The surface this minibinder covers on diaminopimelate epimerase from Bacillota consists of the exposed edge of an N-terminal strand, a neighbouring hydrophobic patch and several basic side chains around them.

Target sequence: MAQELVFHKYQGSDSDYLVYDINKNHMELNDSMVRKIRNRSFGADLAGILVGPFVENGDISMKIYDAENVDGNVGIRAFSRYLKDAGYVKNGNCVFRTPSGYVSVNEEENKEEFYQTKIYCWC

Starting binder, 89 residues: QYISASNLALLGKEGIKDGDKLVLLLDEDDDDIILFPVQDINLNKNQKVEDFSTKELARAFLSVLKKNKSKFKPEEYNKIYDFLIKQIQ

Every structure here is a prediction, and every binding outcome is inferred from those predictions, with nothing measured.

At the start, the binder's first strand, from Gly19 to Leu26, pairs backbone to backbone with the target's Gln3 to Lys9. Binder Asp18 forms salt bridges with target Lys9 and Arg81, while binder Leu24, Ile33 and Leu35 cover target Phe7, Ile37 and Phe42. Each candidate mutates the running best, initially this starting binder.

What happens with tyrosine in place of Lys13?

Result: Predicted affinity is about the same. The loop lysine has no lasting contact, whereas tyrosine hydrogen-bonds to target Asp16 and rests against Phe42. These contacts bring no clear benefit, and the starting binder remains the running best.

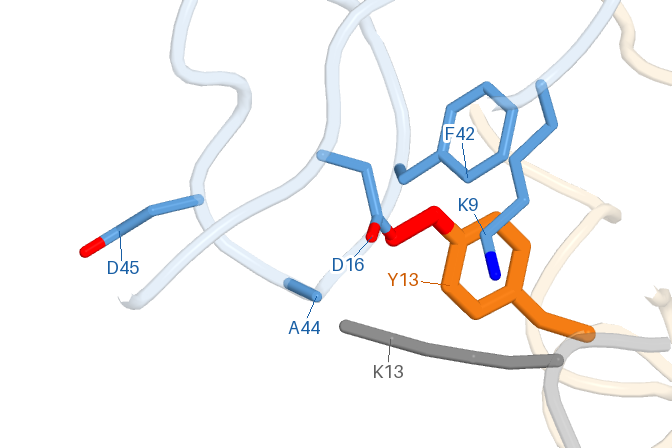
Tyrosine (orange) in place of Lys13 (gray), with target residues including Asp16 and Phe42 in blue. Dashes in these pictures mark polar contacts in a single prediction; some don't hold up in repeat predictions, and the text doesn't count them.

How does the binder fare with glutamate in place of Ile16, tyrosine in place of Leu22 and leucine in place of Ile33?

Result: It is predicted to bind far worse. Originally, Ile16 and Leu22 lie against target Lys9, and Ile33 against target Lys36, Ile37 and Arg40. The candidate cannot be placed reliably, so the loss cannot be traced to one mutation.

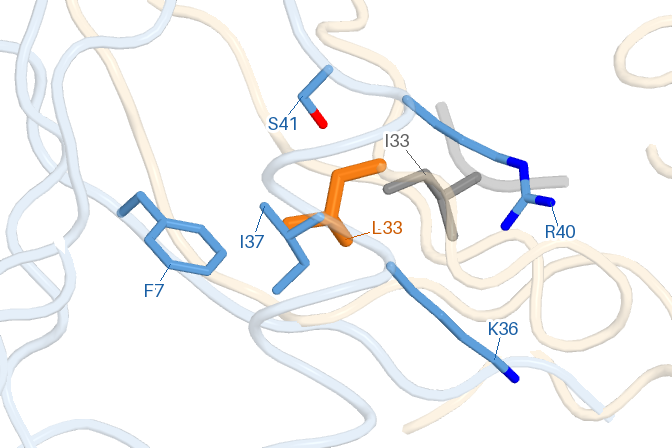
Leucine in place of Ile33, overlaid on the earlier pose, with target Lys36, Ile37 and Arg40.

What does valine in place of Thr54 do?

Result: Predicted affinity increases, making this the running best. In the binder's first helix, threonine touches target Ala2 and hydrogen-bonds to its backbone. Valine, similarly shaped but nonpolar, keeps only the packing, which suggests the hydroxyl is dispensable. Elsewhere, binder Glu28 gains a backbone hydrogen bond to target Lys36, and binder Ile33 leaves target Ile37.

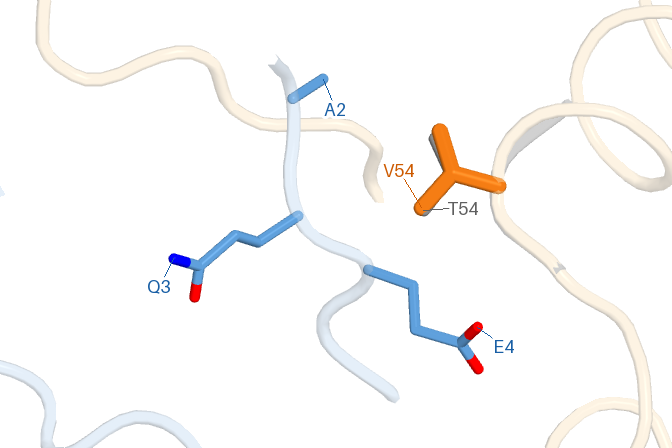
Valine in place of Thr54, with target Ala2, Gln3 and Glu4.

What follows from tyrosine in place of Gly19?

Result: The modelled interaction gets much weaker. Gly19 begins the pairing strand, its backbone bonded to target His8 and Lys9. With tyrosine, no dependable pose emerges, perhaps because the ring lacks room or the backbone needs glycine's flexibility.

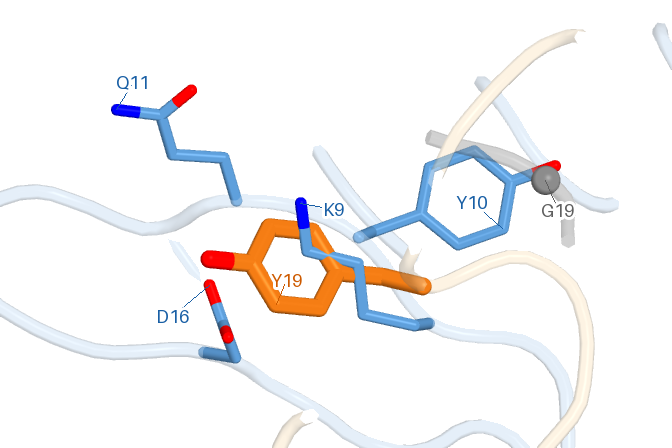
Tyrosine in place of Gly19, overlaid on the earlier pose, with target Lys9, Tyr10 and Gln11.

What is the effect of aspartate in place of Ile16, tryptophan in place of Asp18 and threonine in place of Lys21?

Result: Predicted affinity decreases sharply, and the binder's placement becomes uncertain. Tryptophan cannot reproduce Asp18's salt bridges to target Lys9 and Arg81. That is a plausible cause, but the packing of Ile16 on target Lys9, and of Lys21 on target Val6 and His8, is also at stake.

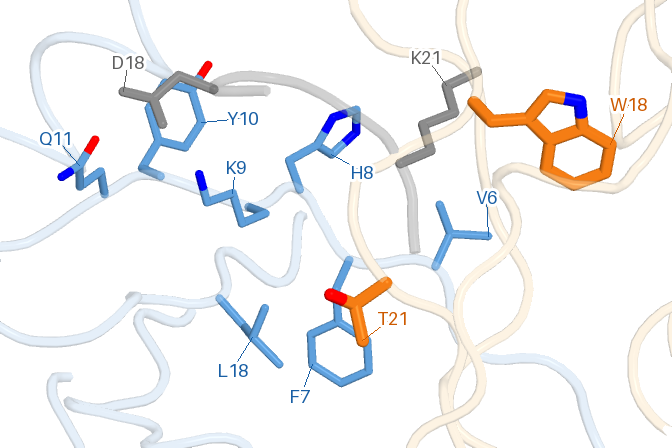
Tryptophan in place of Asp18 and threonine in place of Lys21, overlaid on the earlier pose, with target Val6 through Gln11.

How does glutamine in place of Leu25 fare?

Result: This candidate is predicted to bind far worse and has no trustworthy pose. Leu25 sits in the pairing strand against target Glu4. Although glutamine could hydrogen-bond to glutamate, leucine's nonpolar bulk may be needed to support the strand.

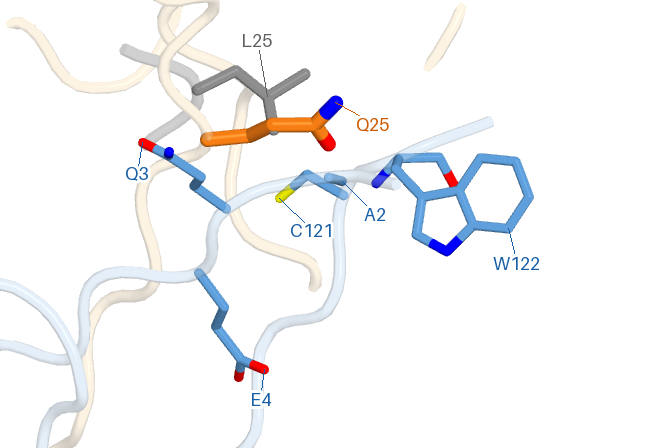
Glutamine in place of Leu25, with target Ala2, Gln3 and Glu4.

What comes of methionine in place of Leu24, phenylalanine in place of Asp30 and proline in place of Asp32?

Result: The modelled interaction gets stronger, and all three mutations are carried forward. Methionine retains the backbone bond to target Leu5 and the contacts with Phe7 and Ile37, while its side chain trades target Leu5 for Phe42. The loop aspartates make little or no contact. In their place, Phe30 meets target Gln3, Met27 and Met33, and Pro32 meets target Lys36, Ile37, Arg40 and Phe42. Covering more nonpolar surface probably helps, though no mutation is tested alone.

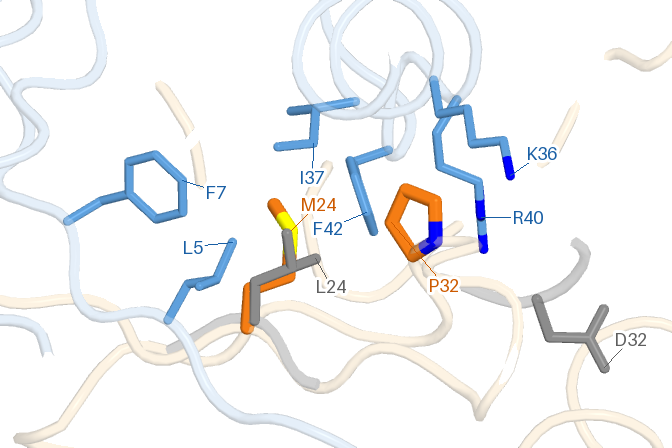
Methionine in place of Leu24 and proline in place of Asp32, with target Phe7, Ile37 and Phe42.

What happens with arginine in place of Lys21, isoleucine in place of Glu28, phenylalanine in place of Leu57 and alanine in place of Phe83?

Result: Predicted affinity decreases greatly. Arg21 and Phe57 keep their predecessors' partners, but Ile28 only grazes target Met1, where glutamate packs, and Ala83 gives up target Ala2. Binder Val54 also loses target Gln3, so looser packing around the target's N-terminus may contribute.

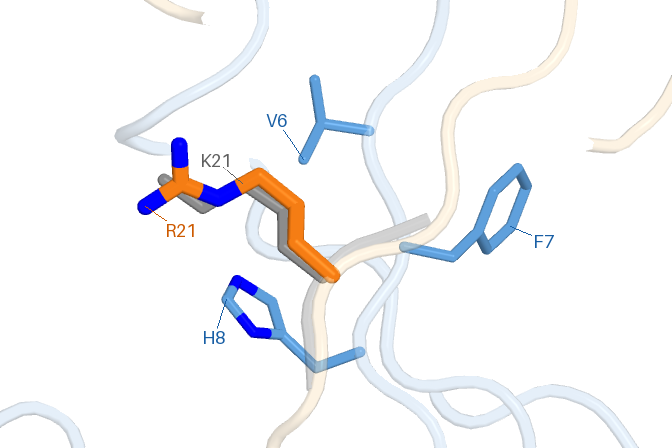
Arginine in place of Lys21, with target Val6, Phe7 and His8.

How does the binder respond to phenylalanine in place of both Met24 and Leu26, with glutamine in place of Ser53?

Result: It is predicted to bind much worse. Backbone pairing survives, but position 24 exchanges target Phe42 for Ser41, Phe26 reaches target Ile37, and binder Pro32 loses that same residue. Gln53 drops a marginal contact with target Glu4. The rings may crowd a patch better suited to aliphatic side chains.

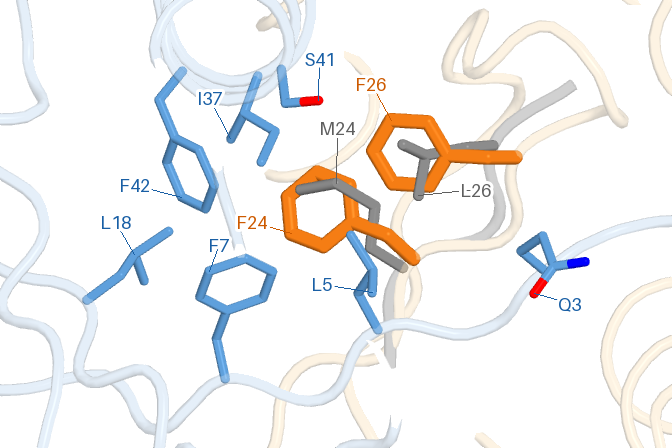
Phenylalanine in place of Met24 and Leu26, with target Leu5, Phe7 and Ile37.

What follows from alanine in place of both Leu11 and Gly12, glutamate in place of Asp31 and histidine in place of Glu50?

Result: The modelled interaction gets far weaker, with no reliable arrangement of the chains. Among these loop residues, only Asp31 has a firm contact, a salt bridge to target Lys36. Glutamate preserves that charge, so the contacts offer no clear explanation.

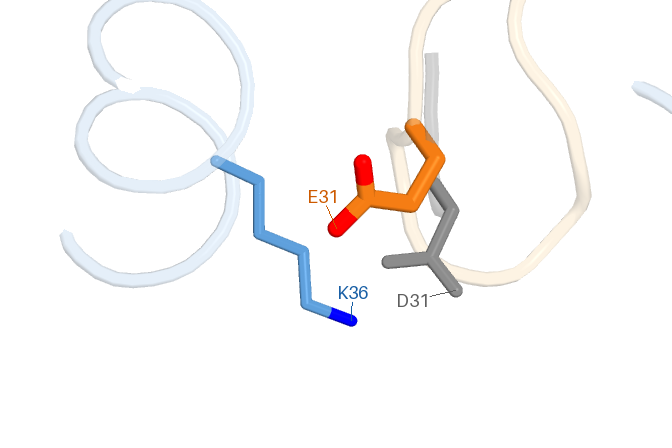
Glutamate in place of Asp31, overlaid on the earlier pose, with target Lys36.

What does asparagine in place of Asp20 do?

Result: Predicted affinity decreases steeply, and the pose becomes doubtful. Asp20 bonds to target Lys9 through its backbone, as asparagine also could. The negative charge may matter near this basic surface, although the contacts do not show it.

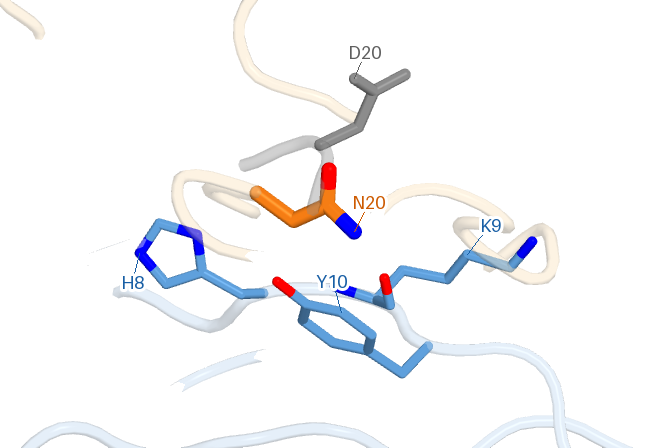
Asparagine in place of Asp20, overlaid on the earlier pose, with target His8, Lys9 and Tyr10.

What comes of isoleucine in place of Val23, glutamate in place of Asp27, glutamine in place of Glu28 and lysine in place of Glu76?

Result: The candidate is predicted to bind far worse and lacks a settled pose. Val23 and Asp27 only brush the target, Glu28 rests on target Met1, and Glu76, in the second helix, forms a salt bridge with target Arg40. Reversing that charge could cause repulsion, but its effect is not isolated.

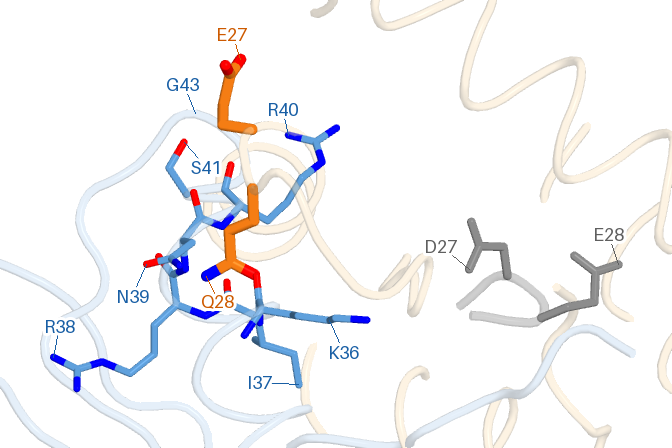
Glutamate in place of Asp27 and glutamine in place of Glu28, overlaid on the earlier pose, with target Lys36 through Ser41.

How does methionine in place of Asp27 fare?

Result: The modelled interaction gets much weaker. Either side chain merely skims target Ala2. Elsewhere some packing is gained, but binder Leu8 and Met24 lose their packing on target Phe42, and binder Asp29 loses its backbone bond to target Lys36. The effect may be indirect, through the loop's shape.

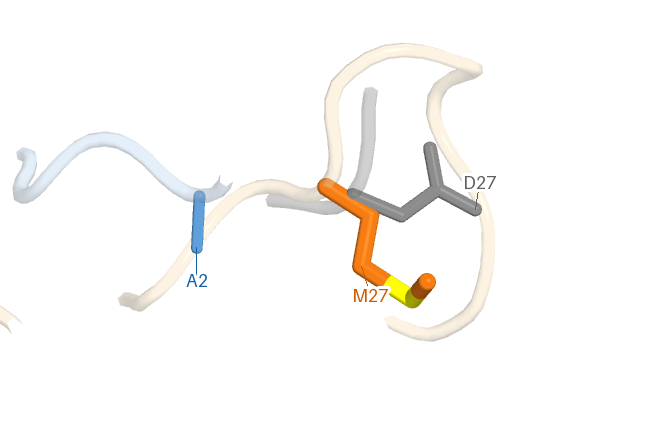
Methionine in place of Asp27, with target Ala2.

What happens with serine in place of Lys21, asparagine in place of both Leu22 and Met24, and phenylalanine in place of Leu35?

Result: Predicted affinity decreases greatly, and no convincing pose remains. In the running best, residues 21, 22 and 24 line the target strand, and Met24 and Leu35 touch target Phe42. Small polar replacements probably remove packing and destabilize the binder strand, while the new ring's role is unclear.

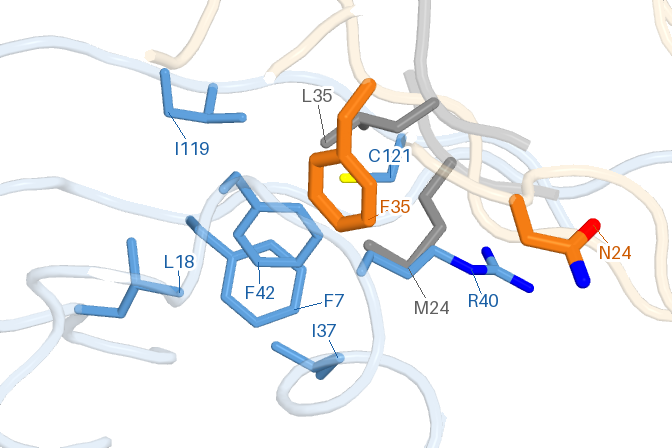
Phenylalanine in place of Leu35 and asparagine in place of Met24, with target Phe7, Ile37 and Phe42.

What is the effect of tyrosine in place of Leu8, alanine in place of Lys21, isoleucine in place of Leu22 and asparagine in place of Asp31?

Result: This candidate is predicted to bind better and becomes the running best. Tyr8 stays against target Phe42, shifts its backbone bond from there to Ser41, and adds a hydrogen bond to target Asp16 and contact with Asp45. Asn31 replaces a salt bridge with hydrogen bonds to target Lys36 and Arg40. Ala21 and Ile22 pack less than their predecessors, though Ile22 still pairs with target Phe7. The loop contacts, or isoleucine's preference for strands, may outweigh those losses.

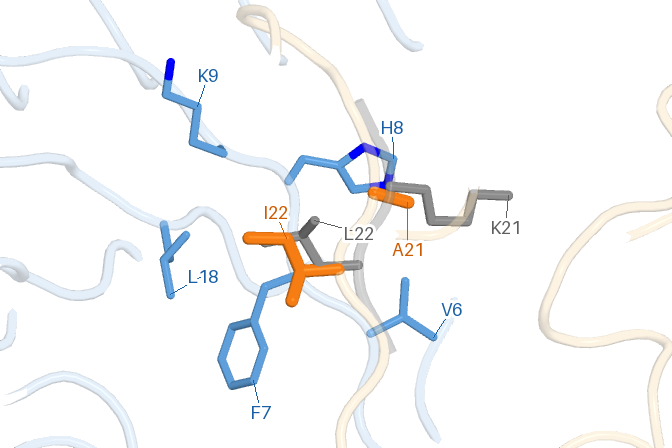
Isoleucine in place of Leu22 and alanine in place of Lys21, with target Val6 through Lys9 and Leu18.

What follows from asparagine in place of Asp20, serine in place of both Asp29 and Glu50, and aspartate in place of Leu35?

Result: The modelled interaction gets far weaker. The binder changes pose, with residue 20 leaving target Lys9 for the vicinity of Thr117. Asp35 loses leucine's contact with target Phe42, a poor partner for a carboxylate, and both serines remain peripheral. Asparagine at 20, already harmful alone, is a likely contributor.

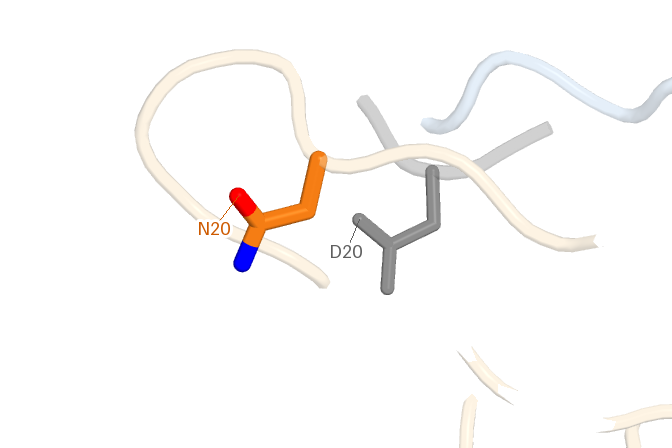
Asparagine in place of Asp20, with no target residue within drawing range.

How does the binder fare with phenylalanine in place of Ala9, tyrosine in place of Lys17, isoleucine in place of Leu26 and alanine in place of Val54?

Result: It is predicted to bind much worse. In a different pose, residue 26 pairs with target Trp122 instead of Gln3, and residue 54 leaves target Ala2. Positions 9 and 17 make little contact before or after. Altering 26 and 54 together may loosen this end of the interface.

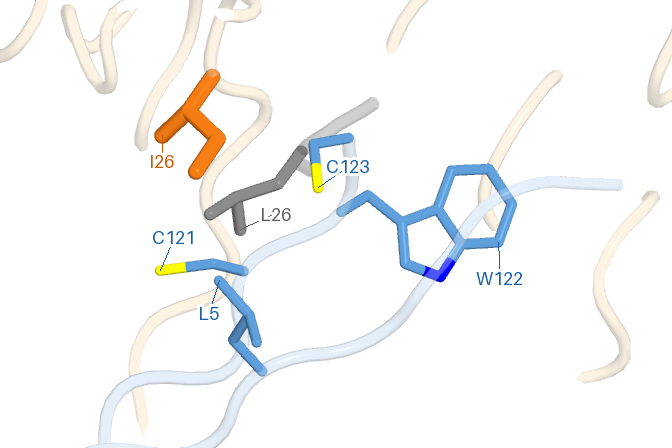
Isoleucine in place of Leu26, the old binder overlaid on the new pose, with target Leu5, Trp122 and Cys123.

What comes of asparagine in place of Ser4, glycine in place of Ala9, tyrosine in place of Lys13 and leucine in place of Ile41?

Result: Predicted affinity increases, and all four mutations join the running best. None of the new loop residues makes firm contact, and position 13 even loses target Asp45. Elsewhere, binder Ile22 settles against target Phe7 and Leu18, and binder Pro32 gains a backbone bond to target Arg40, while binder Asn31 loses its bond to target Lys36. The benefit appears indirect.

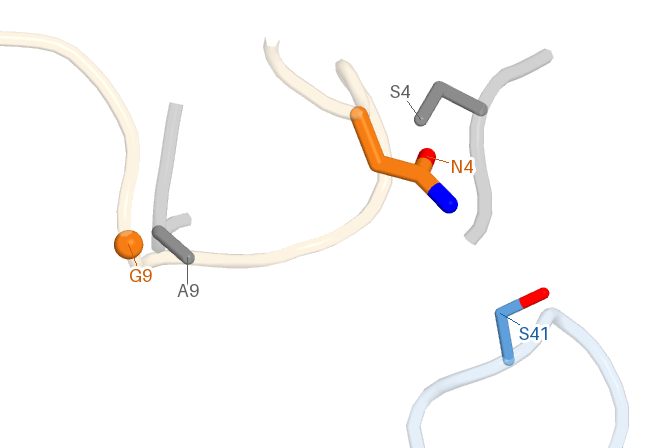
Asparagine in place of Ser4 and glycine in place of Ala9, the old binder overlaid on the new pose, with target Ser41.

What happens with phenylalanine in place of Asn7, methionine in place of Glu50, leucine in place of Phe52 and isoleucine in place of Val54?

Result: Predicted affinity hardly changes, so the running best stands. Met50 adds packing against target His26, Ile54 exchanges target Gln3 for Met1 while keeping Ala2, and positions 7 and 52 stay marginal. This rim seems tolerant of these nonpolar replacements.

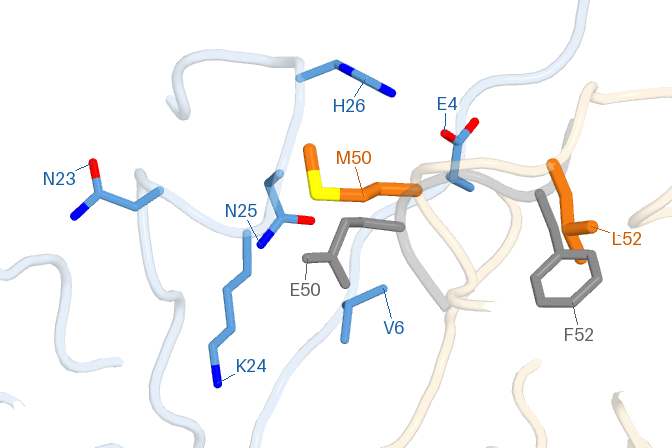
Methionine in place of Glu50 and leucine in place of Phe52, with target Glu4, Lys24 and His26.

The overall best, predicted to bind far better than the start, carries the new residues Asn4, Tyr8, Gly9, Tyr13, Ala21, Ile22, Met24, Phe30, Asn31, Pro32, Leu41 and Val54.

Its sequence: QYINASNYGLLGYEGIKDGDAIVMLLDEDFNPIILFPVQDLNLNKNQKVEDFSVKELARAFLSVLKKNKSKFKPEEYNKIYDFLIKQIQ

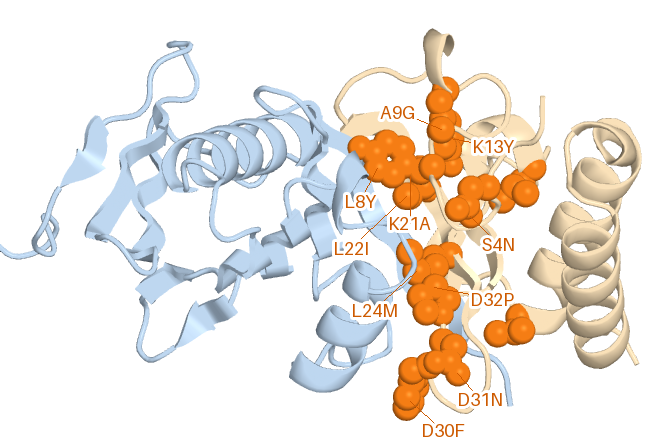
The whole final complex, with the target pale blue, the binder pale orange and side chains that differ from the start as orange spheres.

The predictions favor a binder strand paired along target Gln3 to Lys9. At one end, they favor keeping binder Asp18 against target Lys9 and Arg81, followed by glycine at 19 and aspartate at 20. Along the strand, they favor nonpolar, nonaromatic side chains at 22, 24, 25 and 26. Binder Phe30, Pro32 and Leu35 extend the nonpolar cover over target Met33, Ile37 and Phe42, and valine at 54 suits target Ala2.

The clearest things to avoid, each tested alone, are tyrosine at binder position 19, asparagine at 20, glutamine at 25 and methionine at 27. Combined mutations argue less directly against aromatic rings at 24 and 26, small polar residues at 22 and 24, a charge at 35 and removal of the acid at 18.